# Editing a minibinder against a Malaciobacter DUF1902 protein

The target was the DUF1902 domain-containing protein from Malaciobacter.

Target sequence: MIIFEATIKENGIGGWFLELKDTTSQRVENCEDLKEFSETIEKMGLDYGGHVDEVKWIVDENVPQKHIVEVKEQMAKIQKELFNDSND

Starting binder: SIGEERRKLAEIKEIVREFQEVSDRAKEVEAQGSDVRALKELLRRARSLIERIMKLMDNPLGRIVIRILRMIYYDIELELAEQ

Modelled complex:
Amino acid sequence: MIIFEATIKENGIGGWFLELKDTTSQRVENCEDLKEFSETIEKMGLDYGGHVDEVKWIVDENVPQKHIVEVKEQMAKIQKELFNDSND
Amino acid sequence: SIGEERRKLAEIKEIVREFQEVSDRAKEVEAQGSDVRALKELLRRARSLIERIMKLMDNPLGRIVIRILRMIYYDIELELAEQ
């Protein structure tokens, strides 16, 4: 079972980023937005033949709700964009 | 073969239709207070669809659809984690 951890973190200058950790290999990659997250998680999953069974979400201690909302908004935006492309 | 590619396309389109339903249901569940049991059921449905489309990864449309399905799956996981 391949589990990655995605931690929402503050970037120290008023924004946020996602820390993506492979819990098997301990590899860590930082993603500035959900586009990078999508690309990076696909790339890391290649170590396991394209399989990622679960993403465990962790919200770092000092992350304001505003940033969690921004993450969710980017998730929804990417979903809409991908659905529009698949319909073509 | 032409027949094989038509069958793969038809399966991909059915999976996309089912996943659109999962995405729509997830939005409804979230608007109604994010019931944990309902979100877990949607994750189960989404995972089953991902397993079906994984068999079609040698098709360019199949690869695109997998990216969509995984992003929806991760979104539901995030909502569930906040409960």
């Amino acid at each position: 079972m391949i589990i990655f951890e995605a931690t929402i973190k503050e970037n120290g200058i008023g924004g946020w980023f996602l820390e993506l950790k492979d819990t098997t290999s301990q590899r860590v990659e930082n993603c500035e937005d959900l586009k990078e997250f999508s690309e990076t998680i696909e790339k890391m999953g290649l170590d396991y033949g394209g399989h990622v069974d679960e993403v465990k979400w962790i919200v770092d201690e000092n992350v304001p709700q505003k940033h969690i909302v921004e993450v969710k908004e980017q998730m929804a935006k990417i979903q809409k964009e991908l659905f529009n492309d698949s319909n073509d | 073969s032409i027949g094989e590619e038509r069958r793969k396309l038809a399966e991909i389109k059915e999976i996309v239709r089912e996943f659109q339903e999962v995405s729509d249901r997830a939005k409804e569940v979230e608007a109604q207070g994010s019931d944990v049991r309902a979100l877990k059921e949607l994750l189960r449905r989404a995972r089953s669809l991902i397993e079906r489309i994984m068999k079609l990864m040698d098709n360019p449309l199949g690869r695109i659809v997998i990216r969509i399905l995984r992003m929806i799956y991760y979104d539901i996981e995030l909502e569930l984690a906040e409960q």

All structures and binding effects here were computed rather than measured, and may be mistaken.

## M71Q

Binder M71, in helix 3, lay against target S38, M75 and I78. Changing it to glutamine was flagged as lowering predicted affinity, so the starting design remained the incumbent. The variant could not be placed reliably, but a polar amide probably suited this largely greasy patch less well than methionine did.

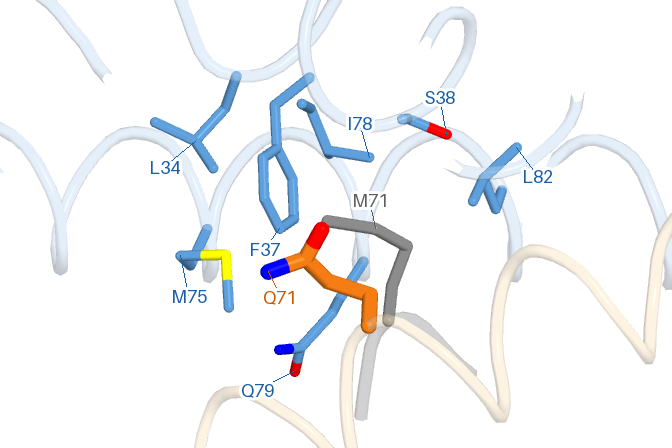
M71Q overlaid on the incumbent's pose, with the old side chain gray, the new one orange and target residues, including S38, M75 and I78, blue. Dashes in these pictures mark polar contacts in a single prediction; the text goes by what most predictions agree on, which may be fewer bonds.

## M71D/D75Q

This variant put aspartate at the same position and neutralized binder D75, which touched target M75 and hydrogen-bonded to target Q79. Set against the incumbent, its predicted binding was inferior. No dependable pose emerged. Burying a carboxylate among hydrophobic groups could have been costly, though either edit might have been responsible.

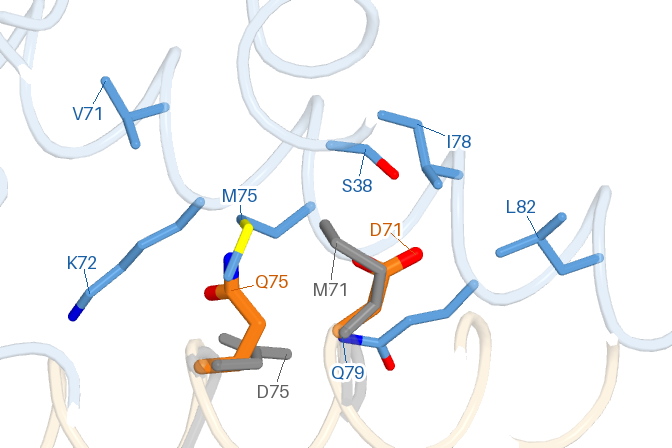
M71D/D75Q overlaid on the incumbent's pose, near target S38, M75, I78 and Q79.

## L78Y/E79W

Near the end of helix 3, binder L78 rested on target W57 and K72, while binder E79 formed a salt bridge with that lysine. With L78Y/E79W, the binder was predicted to hold the target less tightly. Its placement was uncertain; two large rings may have crowded the site while also removing a charge pair.

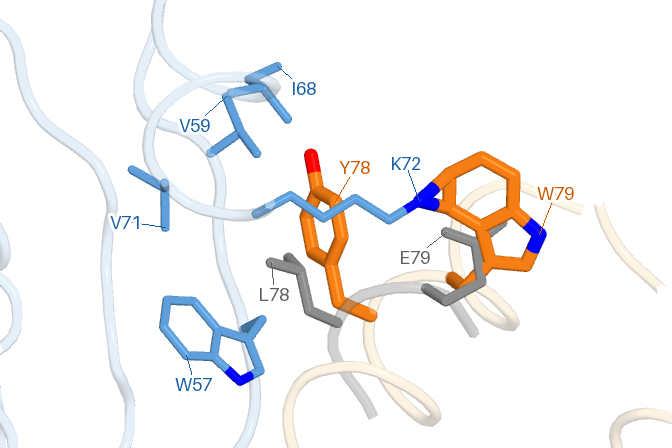
L78Y/E79W beside target W57, I68, V71 and K72.

## I72H/E77V

Binder I72 leaned on target Q79. Binder E77, also in helix 3, touched target V55 and hydrogen-bonded to its backbone, close to the like charge of target E54. Predicted affinity after I72H/E77V stood below the incumbent's. Without a trustworthy pose, one could only infer that lost packing or hydrogen bonding outweighed any relief from repulsion.

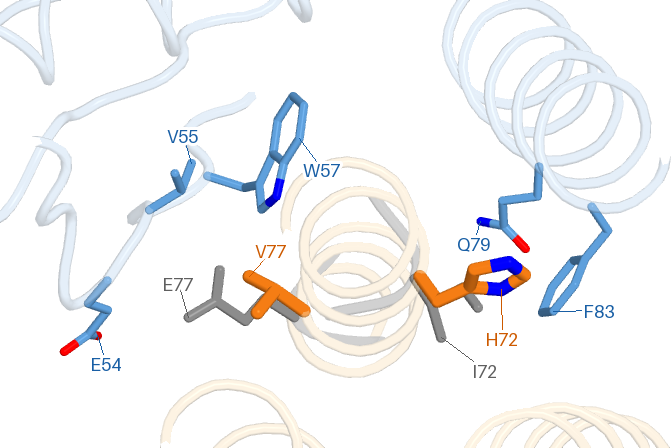
I72H/E77V superposed on the incumbent's pose, with target E54, V55 and Q79.

## L61Y/E79N

Binder L61, early in helix 3, only grazed target S86, while binder E79 paired with target K72. What L61Y/E79N produced was essentially unaltered predicted binding, and the incumbent stayed. The new contacts were unresolved. The salt bridge seemed dispensable here, unless the tyrosine made up for it.

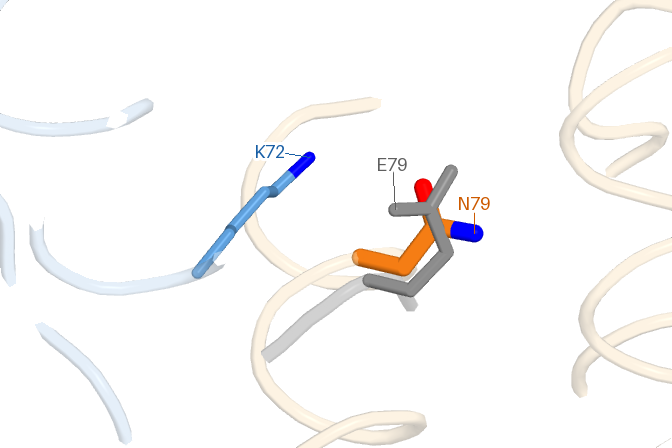
The E79N edit beside target K72.

## L78F

Binder L78, against target W57 and K72, was now changed alone to phenylalanine. Predicted affinity registered as flat, and leucine was kept. Although the ring's position remained uncertain, the result suggested that this site could accept a larger hydrophobic group without profiting from it.

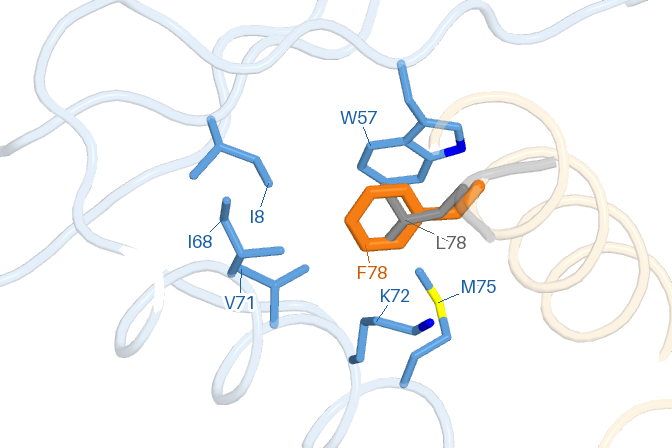
L78F among target W57, V71, K72 and M75.

## R67D

This edit reversed the charge of binder R67, a helix 3 residue in glancing contact with target E39, E42 and L82. Compared with the incumbent, the variant's modelled binding was inferior. There was no firm pose to inspect, but an aspartate facing two glutamates would plausibly be repelled where arginine had been attracted.

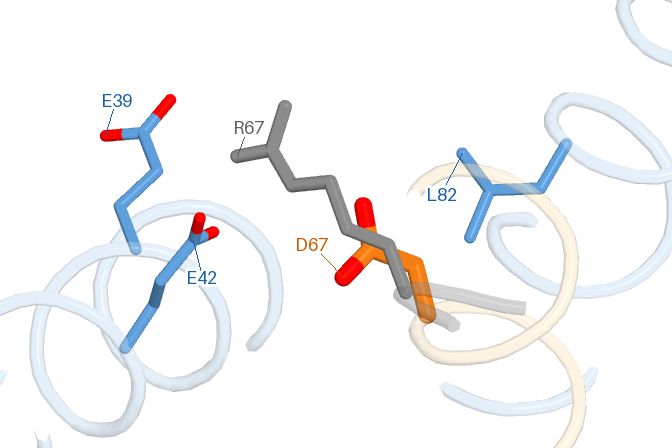
R67D with target E39, E42 and L82.

## R47H/I72T

Binder R47, in helix 2, engaged target D53 through packing, a salt bridge and a hydrogen bond to its backbone; binder I72 touched target Q79. With R47H/I72T, the binder was predicted to bind about as tightly, and neither edit was kept. The geometry was unsettled, and the old contacts did not explain this tolerance.

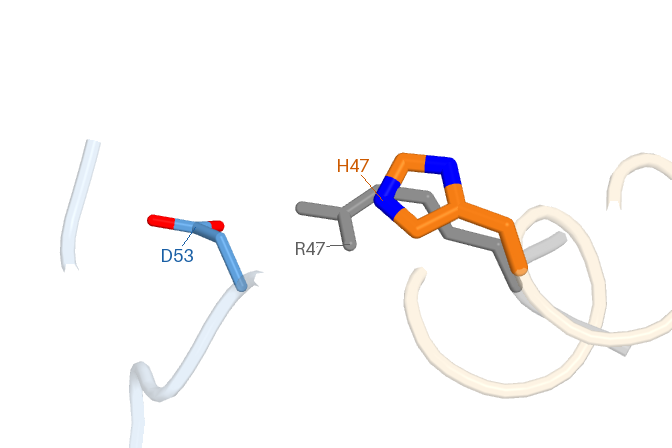
The R47H edit beside target D53.

## I68L

Binder I68, in helix 3, sat against target L82 and F83 and was exchanged for its isomer, leucine. Predicted affinity after I68L stood far above that of the starting design, making this variant the incumbent.

The leucine kept both contacts and also reached target Q79. Nearby, binder L61, I64 and R67 settled against target S86, D85 and L82, respectively. Moving the side chain's branch one carbon outward probably let the two helices fit more closely, and leucine's greater preference for helices may have helped.

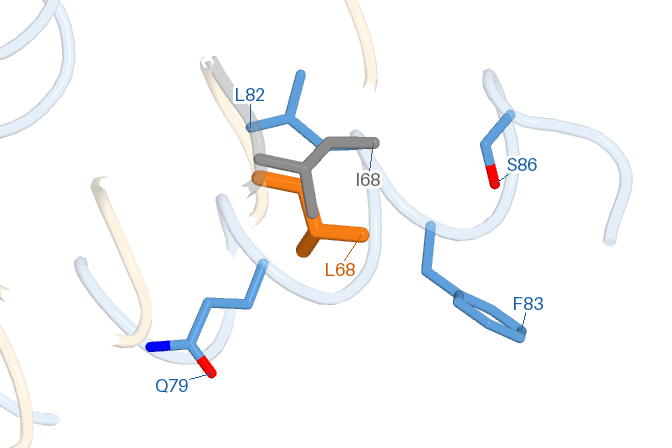
I68L with target Q79, L82, F83 and S86.

## E79K

On the I68L background, lysine replaced binder E79, a salt-bridge partner of target K72. The edit produced weaker predicted binding and was dropped. The new lysine found no lasting partner. Target K72 paired with binder E30 instead and lost its packing with binder L78, while binder M71 shifted from target Q79 to target F37. Since neutral asparagine had been tolerated in L61Y/E79N, repulsion seemed a likelier cause than the missing bridge alone.

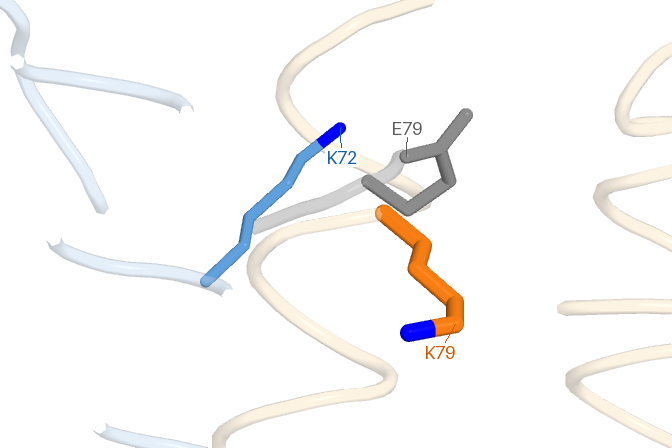
E79K beside target K72.

## D75E

Binder D75, which touched target M75 and hydrogen-bonded to target Q79, was lengthened by one methylene. Predicted affinity came back flat, leaving the incumbent in place. Glutamate made both of the same interactions, which probably explained the tie, although binder M54 lost contact with target H51.

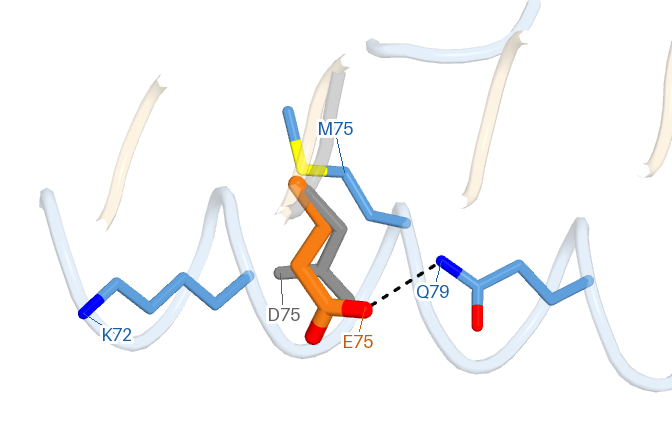
D75E with target K72, M75 and Q79.

## Y74W/L78Q

Binder Y74, in helix 3, nestled against target F37, I41 and V55 and made a backbone hydrogen bond with target W57. Binder L78 now touched target W57, K72 and M75. Set against the incumbent, Y74W/L78Q was far inferior in predicted binding. No reliable arrangement was found. Tryptophan may have been too bulky, glutamine too polar, or both.

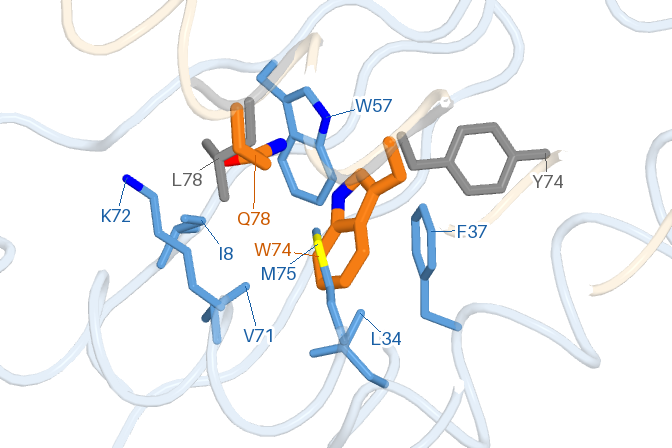
Y74W/L78Q overlaid on the incumbent's pose, near target F37, W57, K72 and M75.

## L78I

Isoleucine replaced binder L78 in its niche among target W57, K72 and M75. With L78I, the binder was predicted to bind far less tightly, and it could not be positioned with confidence. Size and hydrophobicity had hardly changed, so shape was the likely cause. Isoleucine branches right beside the backbone, unlike leucine or the phenylalanine tolerated in the starting design.

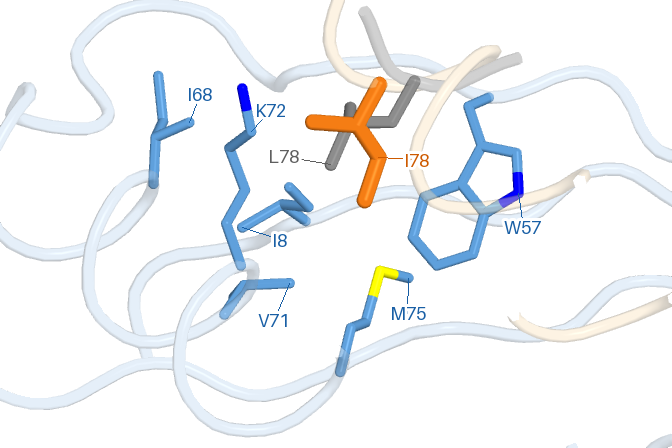
L78I among target W57, V71, K72 and M75.

## E77K/L78D

Binder E77, lying on target V55 near target E54, became lysine, and binder L78, against target W57, K72 and M75, became aspartate. Computed affinity after E77K/L78D stood far below the incumbent's. The pose was indeterminate. A charge in the leucine's hydrophobic niche could have overwhelmed any attraction to target E54, but the two edits were not separated.

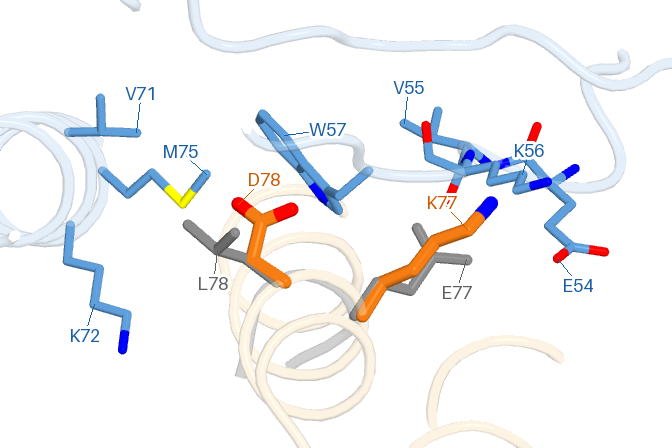
E77K/L78D superposed on the incumbent's pose, with target E54, V55, W57 and K72.

## E30M/Y73R

Binder E30, in helix 1, had no persistent target contact, and binder Y73, in helix 3, just brushed target D53. What E30M/Y73R produced was tighter predicted binding, and both edits joined I68L in the incumbent.

The arginine hydrogen-bonded to the backbone of target V52, while the methionine found no regular partner. Along the same target loop, binder E51 gained a hydrogen bond to target H51 and binder M54 met target G50, though binder R47 stopped packing against target D53. Farther away, binder I64 reached target L82. The contacts pointed to arginine, a long hydrogen-bond donor suited to an acidic neighborhood, but neither edit was tested alone.

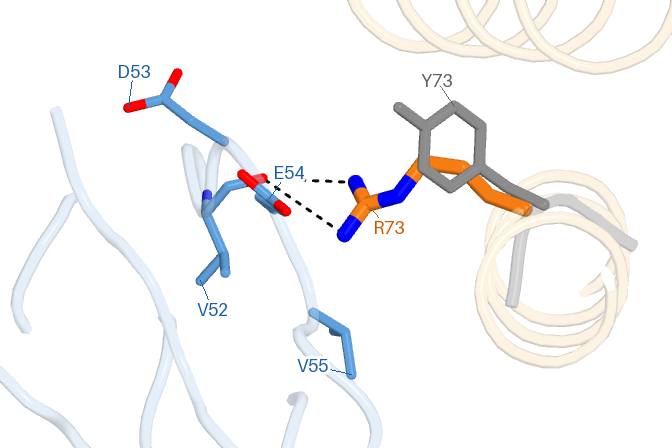
The Y73R edit with target V52, D53, E54 and V55.

## L61I/R73E

Binder L61 rested on target S86, and binder R73 held the backbone of target V52. L61I/R73E was flagged as sharply lowering predicted affinity and was not kept.

The isoleucine made no stable contact, and the glutamate only skimmed target D53. The loop contacts from binder E51 to target H51 and binder M54 to target G50 disappeared. New ones, including binder R70 to the backbone of target V52, evidently did not compensate. Glutamate cannot donate arginine's hydrogen bond and may have been repelled by target D53 and E54, though L61I could have shared the blame.

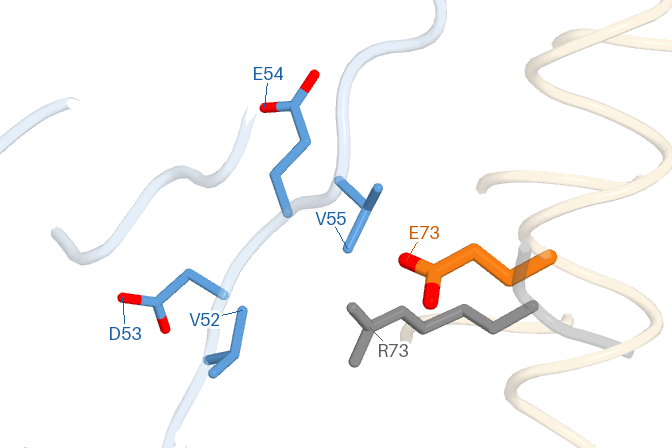
The R73E edit with target V52, D53, E54 and V55.

## F19A

Binder F19, a helix 1 residue without sustained target contact, was trimmed to alanine. Set against the incumbent, the variant was far superior in predicted binding and took its place.

The alanine packed against target F83. Binder S23 touched that ring too and hydrogen-bonded to target Q79, and binder V16 met target S86. Binder E51 and I64 gave up their contacts with target H51 and L82, respectively. The bulky phenylalanine had probably kept helix 1 away from the target, so removing it allowed a broader interface.

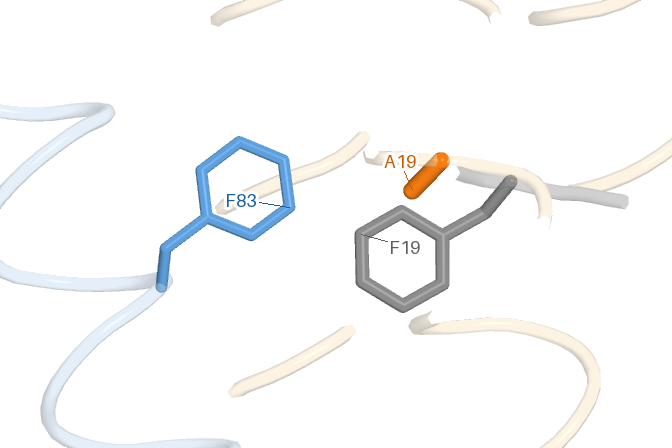
F19A beside target F83.

## D75E on the F19A background

Binder D75 still touched target M75 and hydrogen-bonded to target Q79 when glutamate was tried again. With D75E, the binder was predicted to bind about as tightly, so aspartate stayed. Both interactions survived, suggesting once more that either length of acid fitted.

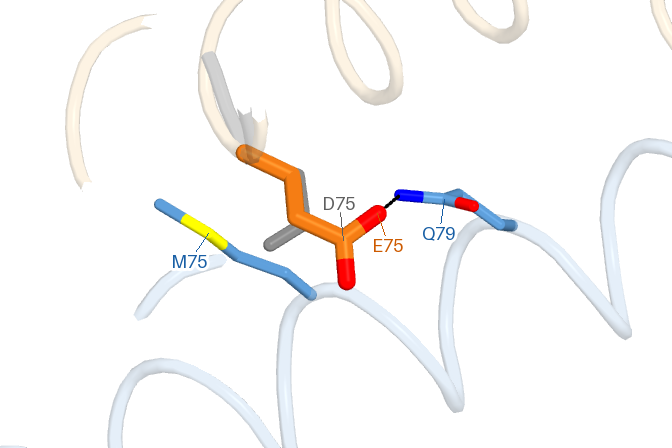
D75E with target M75 and Q79.

## The final design and what the target favored

The best design was F19A/E30M/I68L/Y73R, with a confidently modelled interface and predicted binding far better than at the start.

Final sequence: SIGEERRKLAEIKEIVREAQEVSDRAKEVMAQGSDVRALKELLRRARSLIERIMKLMDNPLGRIVIRLLRMIRYDIELELAEQ

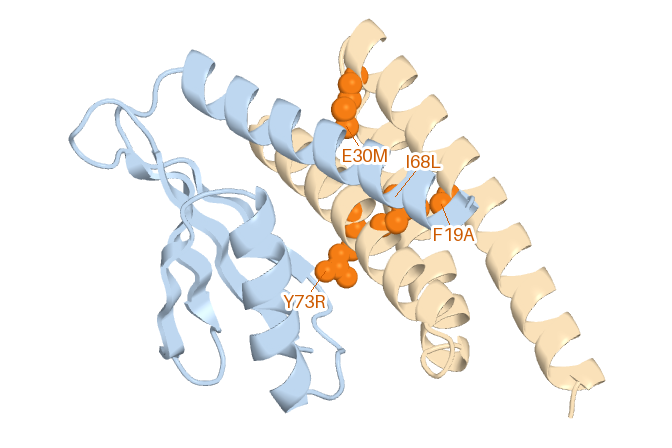
The whole final complex, with the target pale blue, the binder pale orange and the side chains changed from the start as orange spheres.

The predictions favored an interface carried by binder helix 3: leucine at 68 against target Q79, L82 and F83; methionine at 71 against target M75 and I78; tyrosine at 74 against target F37, I41 and V55; and leucine, or perhaps phenylalanine, at 78 by target W57. A small residue at binder 19 appeared to let helix 1 join in around target F83.

Around that core, they favored arginine at binder 67 near target E42 and, less certainly, at binder 73 by the backbone of target V52. Either acid served at binder 75, and binder E79 and E82 complemented target K72.

They disfavored polar replacements at binder 71, isoleucine at binder 68 or 78, and a positive charge at binder 79 or a negative one at 67. Paired edits also cautioned against polar residues at binder 78 and an acid at 73.